Engineer: The target is a WYL domain-containing protein from Sphingomonadales.

Target sequence: MQQSPPDRRQTVETLSRAIAEWRMVNTTYNGEEMTLAPHQLFLRHDAMFVGAFNPGKNWRGPDDYRLSFFNLAGLGEVQIQTRGFRPLADYDGALPRPEDRSLFTLEPA

Starting minibinder: NEKLEKELNKLLKKHGRAPSREDTPEKREYLKKLADVMVKLEDAQKEYERLRKEVGKKDEKKLEKADLEKLIKILNDNEKFVDEYAELIRKQ

Predicted starting complex, target first:
Amino acid sequence: MQQSPPDRRQTVETLSRAIAEWRMVNTTYNGEEMTLAPHQLFLRHDAMFVGAFNPGKNWRGPDDYRLSFFNLAGLGEVQIQTRGFRPLADYDGALPRPEDRSLFTLEPA
Amino acid sequence: NEKLEKELNKLLKKHGRAPSREDTPEKREYLKKLADVMVKLEDAQKEYERLRKEVGKKDEKKLEKADLEKLIKILNDNEKFVDEYAELIRKQ
Repeated sequence: MQQSPPDRRQTVETLSRAIAEWRMVNTTYNGEEMTLAPHQLFLRHDAMFVGAFNPGKNWRGPDDYRLSFFNLAGLGEVQIQTRGFRPLADYDGALPRPEDRSLFTLEPA
Repeated sequence: NEKLEKELNKLLKKHGRAPSREDTPEKREYLKKLADVMVKLEDAQKEYERLRKEVGKKDEKKLEKADLEKLIKILNDNEKFVDEYAELIRKQ
């Protein structure tokens, strides 16, 4: 089934709303389906990224939970879910690199 | 511009956090406006990087006035979008 590329503004708006409301999102990343807990949006040079927790990864335990970082250009359509999430316990809004520029972040619990 | 980046980071630490978790029409409209400005910032940065790479390929003596004017315009547009973004954060 052919889909139009996702509207980038709509993707950013949906992610911002999910961050604000602490809601999970369903999406694809480079063709792989996943459900994510988005925490932050930031710019790295000329590309926007979302930092999100992926509960589907093979984590050893909660102490090892970390954000993964996804280039928005690689995301398929983002669908906000009714299922919620709690921010990671140690989330403080930090960015992965010193050149990253924060655009939007959730308020830590 | 290093000063603008520092001021933006300071604003985000103080004001750039997500609004209340309630889903209201006012918050949805705010987030729509914020998303639009964030996309404008990304687009301005992409155009800046594209032109910077093109200018960087030229010999310094082959740089045209028009190349410099384009870079200056993009930097001014970027500052304008940062100002729009800051105003949206402040209205929260």

Analyst: Every structure and binding outcome here is predicted, not measured.

Engineer: What do Q45M and K46V do to the binder?

Analyst: Predicted binding is about level with the starting design, which remains our reference, the best so far. Methionine keeps glutamine's packing against target H45 and D46. Valine still touches D46 but loses lysine's hydrogen bond to its backbone, so that bond seems dispensable.

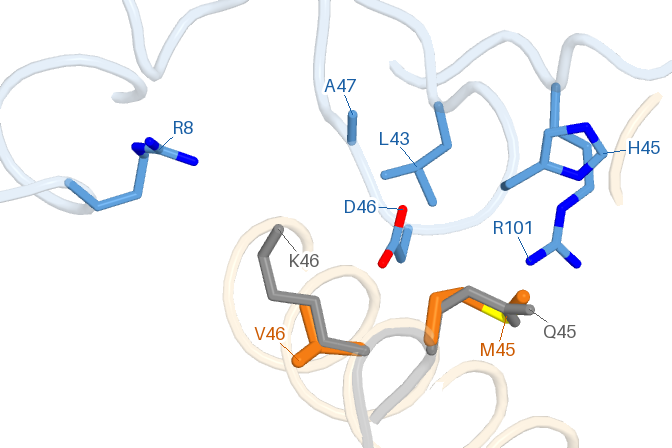
Q45M and K46V near target H45 and D46, with old side chains gray, new ones orange and target residues blue. These views use one predicted model apiece and draw its polar contacts as dashes; a bond that most other predictions lack is treated as absent in the text.

Engineer: And R17Y with A35L?

Analyst: That mutant is a much poorer predicted binder, with no reliable placement on the target. Binder R17, in a loop, had no steady contact, while A35 in helix 2 sat against target V12 and E13. Leucine may be too bulky there, though either substitution could be responsible.

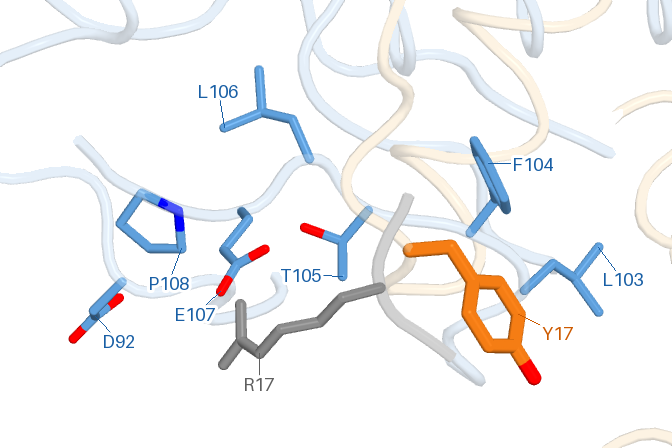
R17Y overlaid on the reference pose, near target F104, T105 and E107.

Engineer: How about L31A and V39Y?

Analyst: They make a far poorer predicted binder that finds no convincing pose. Binder L31 lay against target S16, R17 and F104, and V39 against R8, R9 and V12. Alanine could leave a hollow, and tyrosine could crowd the target helix.

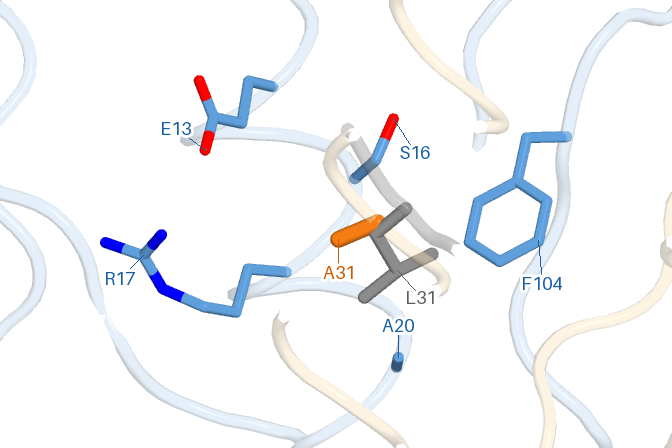
L31A beside target S16, R17 and F104.

Engineer: What about A18L with K46Y?

Analyst: This is a poorer predicted binder. Neither residue at loop position 18 makes steady contact. Tyrosine packs on target D46 without lysine's hydrogen bond, but valine lost that harmlessly. The loss of binder M38's contact with target L41 may matter more.

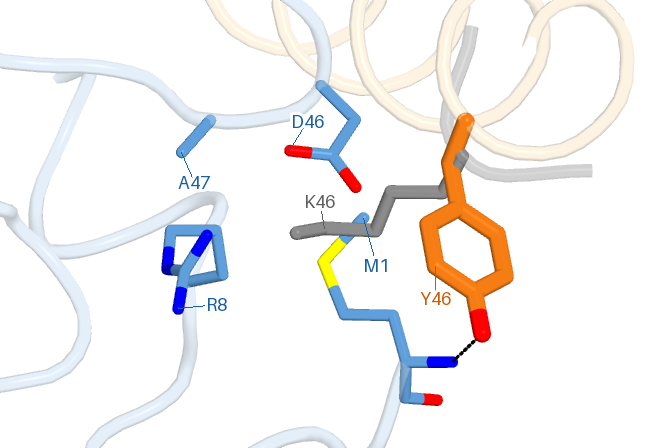
K46Y near target R8, D46 and A47.

Engineer: Suppose we take R17P and K46R?

Analyst: Predicted binding hardly moves. Proline gives the binder loop a contact with target T105. Arginine preserves the hydrogen bond to target D46's backbone but brings positive charge near target R8, so gains and costs may cancel.

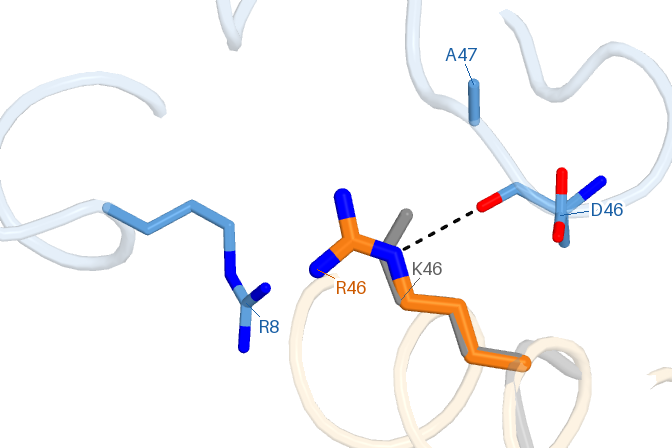
K46R with target R8, D46 and A47.

Engineer: What happens with K32V and Y85F?

Analyst: The result is a much poorer predicted binder, with no dependable pose. Binder K32 rested on target E13, and Y85 in helix 3 hydrogen-bonded to target L103's backbone. Phenylalanine lacks the hydroxyl and valine favors helices less than lysine, but their effects can't be separated.

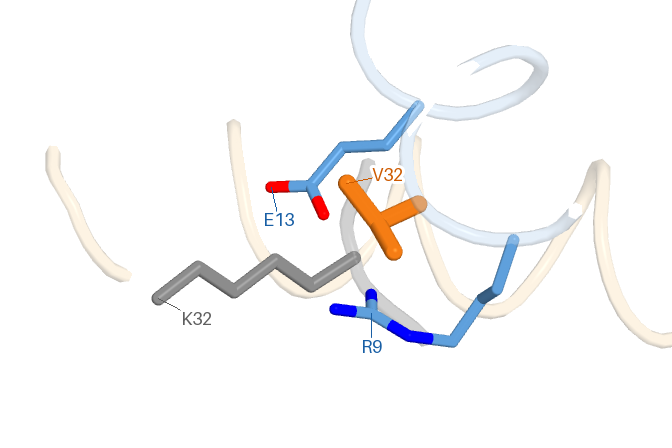
K32V superimposed on the reference pose, by target R9 and E13.

Engineer: And R21K plus L31I?

Analyst: The mutant is neither a better nor a poorer predicted binder. Loop residue 21 trades target E21 for W22. Isoleucine keeps target S16 and R17 but leaves F104, which binder M38 picks up, perhaps compensating.

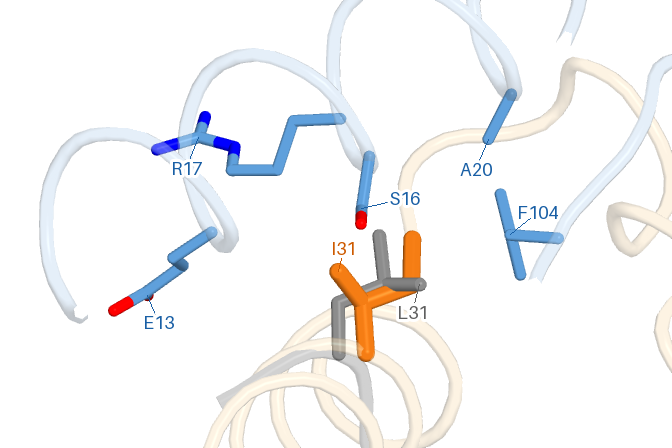
L31I among target S16, R17 and F104.

Engineer: Where do V39I and K80S lead?

Analyst: To a better predicted binder, which becomes the reference. Valine touched target R8, R9 and V12, isoleucine touches only R8, and position 80 has no steady contact either way. The pose shifts, bringing binder P19 onto target E21 and W22, while binder Y85 leaves target L103. These contacts don't clearly explain the gain.

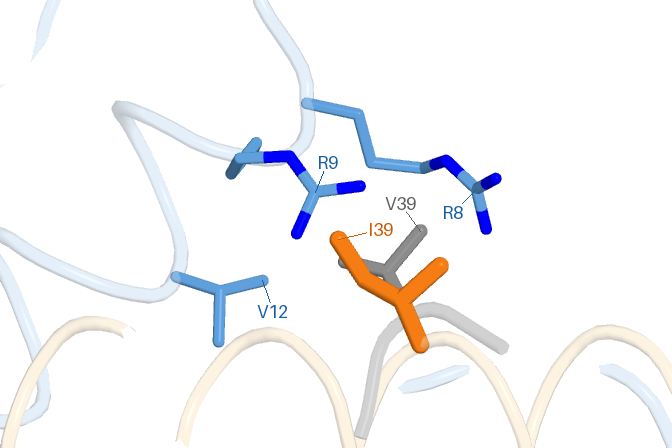
V39I facing target R8, R9 and V12.

Engineer: What about the charge reversals K32E and E42R?

Analyst: Together they give a far poorer predicted binder whose placement is uncertain. Binder K32 only grazed target E13, while E42 formed a salt bridge with target R8 and packed on L43 and M48. Each reversal could put like charges together.

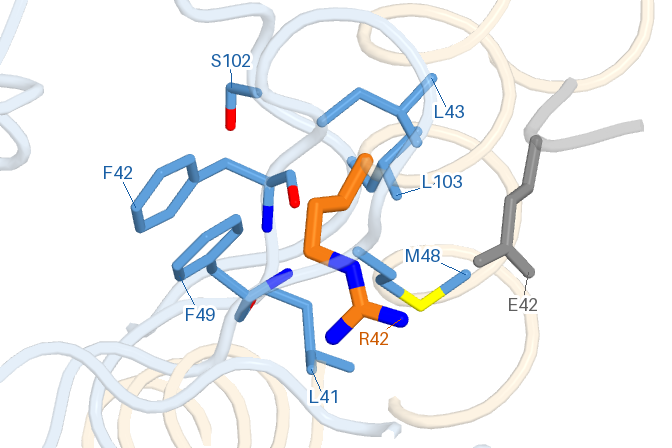
E42R laid over the reference pose, near target L41, L43 and M48.

Engineer: How do K27A and Q45Y fare?

Analyst: This mutant is a much better predicted binder and takes over as the reference. Alanine gives up lysine's salt bridge to target E21, while tyrosine packs on target L43 and H45, which glutamine only brushed. The pose shifts and helix 1 engages: binder E5 and L8 meet target R101, and G16 pairs backbone to backbone with target T105. That added surface may explain the gain.

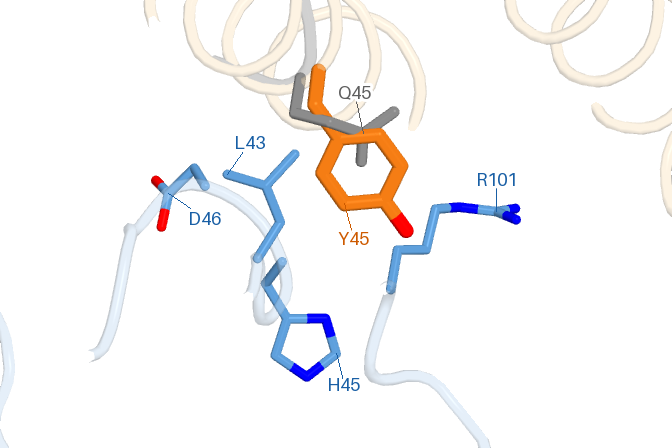
Q45Y with target L43, H45, D46 and R101.

Engineer: And S20W with K32H?

Analyst: It is a far poorer predicted binder. Tryptophan, like serine, scarcely reaches target A20. Histidine keeps lysine's packing on target E13 and adds hydrogen bonds to R9 and E13, so the contacts leave the drop unexplained.

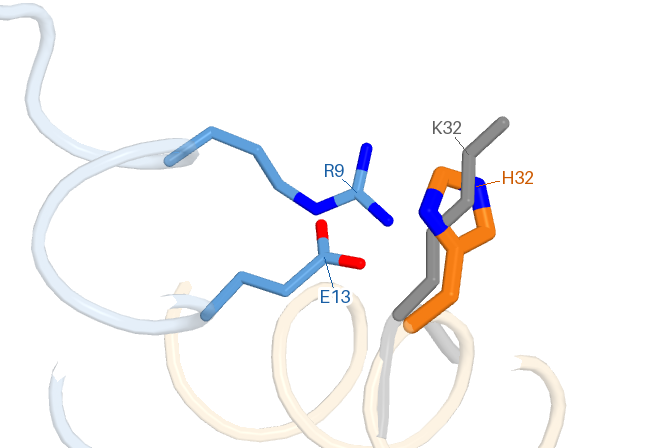
K32H next to target R9 and E13.

Engineer: What of L12W and G16M in helix 1?

Analyst: They yield a poorer predicted binder. Tryptophan extends leucine's contact with target R101 to S102 and L103. Methionine touches L103 too, but glycine's backbone bond to target T105 disappears, and binder E5 and L8 leave R101. The added bulk may push this helix out of position.

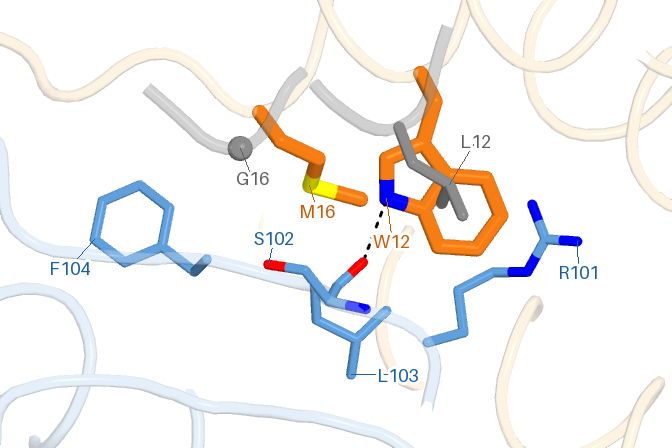
L12W and G16M along target R101 to F104.

Engineer: What if we combine A18K and Y45Q?

Analyst: We get a much poorer predicted binder. Alanine nestled against target A20 and F104, whereas lysine merely skims E107. Glutamine swaps tyrosine's contact with target L43 for D46, and binder G16 loses its bond to target T105.

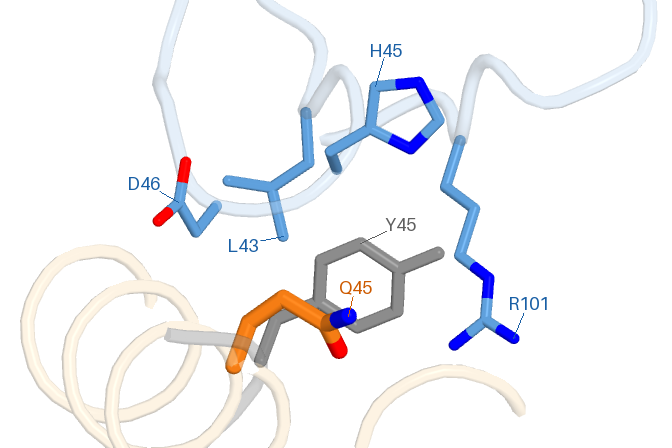
Y45Q near target L43, H45 and D46.

Engineer: And Y45Q paired with H15F?

Analyst: That is a better predicted binder, and the new reference. Histidine lightly touched target F104, and phenylalanine lightly touches both L103 and F104, plausibly suiting those hydrophobic neighbors. Glutamine makes only faint contact where tyrosine packed, and binder K46 regains its bond to target D46. Tyrosine thus seems unnecessary, which points to A18K in the previous drop.

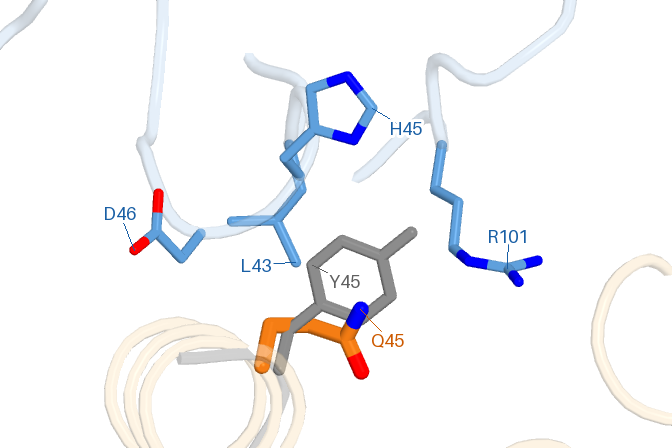
Y45Q amid target L43, H45, D46 and R101.

Engineer: How does L31K with D36W compare?

Analyst: It is a far poorer predicted binder, lacking any trustworthy pose. Lysine would put positive charge where leucine covered target S16, R17 and F104. Tryptophan also cannot make aspartate's salt bridge with target R9, and either change could hurt.

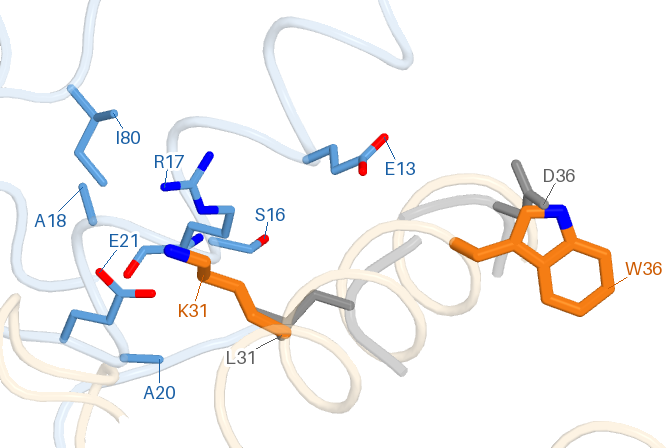
L31K and D36W overlaid on the reference pose, with target S16, R17 and E21.

Engineer: What about E5A and R28E?

Analyst: The pair makes a much poorer predicted binder. Alanine loses the salt bridge to target R101, and binder L8 and L12 leave that residue too. Position 28 exchanges a like-charge neighbor, target R17, for another, E13. Loosening helix 1 may be part of the cost.

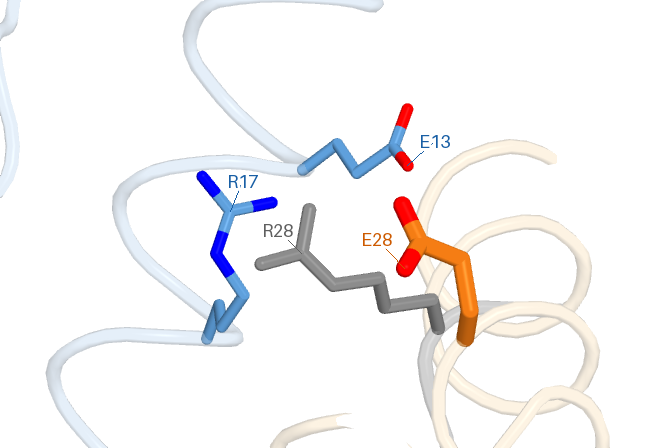
R28E with target E13 and R17.

Engineer: And E42W plus D43N?

Analyst: As a predicted binder it roughly matches the reference, which stays. Both salt bridges to target R8 go, but tryptophan packs on target R8, L43, M48 and L72 and hydrogen-bonds to D46's backbone. Packing may stand in for charge pairing here.

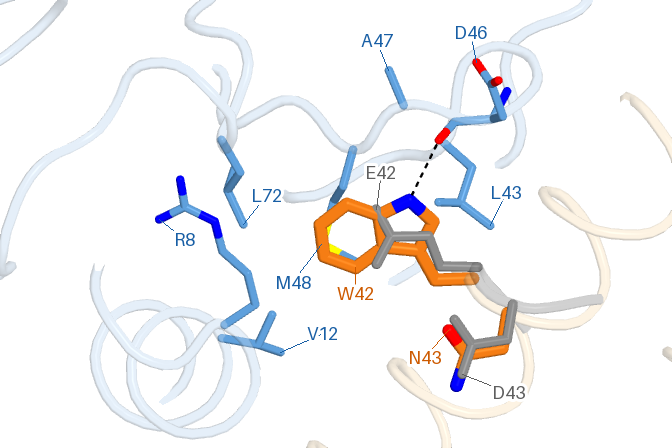
E42W and D43N near target R8, L43, M48 and L72.

Engineer: What do R17H and L71G change?

Analyst: Predicted binding is essentially unchanged. Histidine replaces arginine's salt bridge to target E107 with a hydrogen bond to its backbone. Glycine drops leucine's faint contact with target R101, which now pairs with binder D67 instead of E5, apparently an even trade.

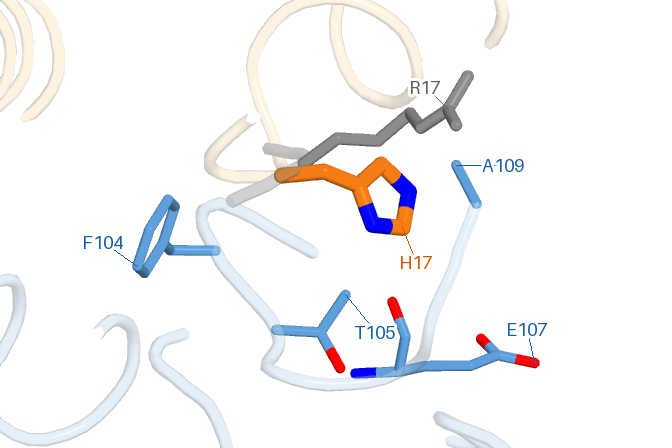
R17H beside target T105 and E107.

Engineer: Which design comes out best overall?

Analyst: The reference carrying H15F, K27A, V39I and K80S, with position 45 back to glutamine. It is a much better predicted binder than the start, with a confidently modelled interface.

Final sequence: NEKLEKELNKLLKKFGRAPSREDTPEAREYLKKLADVMIKLEDAQKEYERLRKEVGKKDEKKLEKADLEKLIKILNDNESFVDEYAELIRKQ

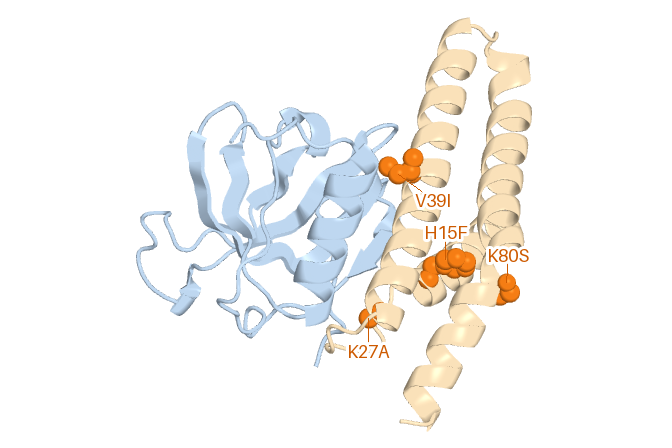
The final complex, target pale blue and binder pale orange, with side chains that differ from the start as orange spheres.

Engineer: So what does this target want from a binder?

Analyst: The predictions favor a hydrophobic face on binder helix 2, with L31, L34, A35, M38 and I39 covering the target helix from R8 to R17 and nearby L41, L103 and F104. Position 31 accepts leucine or isoleucine, and 35 is probably best kept small. Binder D36, E42 and D43 pair with target R9 and R8, though tryptophan at 42 with asparagine at 43 does about as well.

They also favor helix 1 against target R101, through an acid at 5 and leucines at 8 and 12, with small G16 and A18 near target T105 and F104. Binder positions 17, 45 and 46 tolerate several side chains.

Because substitutions come in pairs, the cautions are inferences: avoid bulk at 16, 18 and 35, tyrosine at 39, alanine or lysine at 31, replacing K32, and charge reversals at 28 or 42.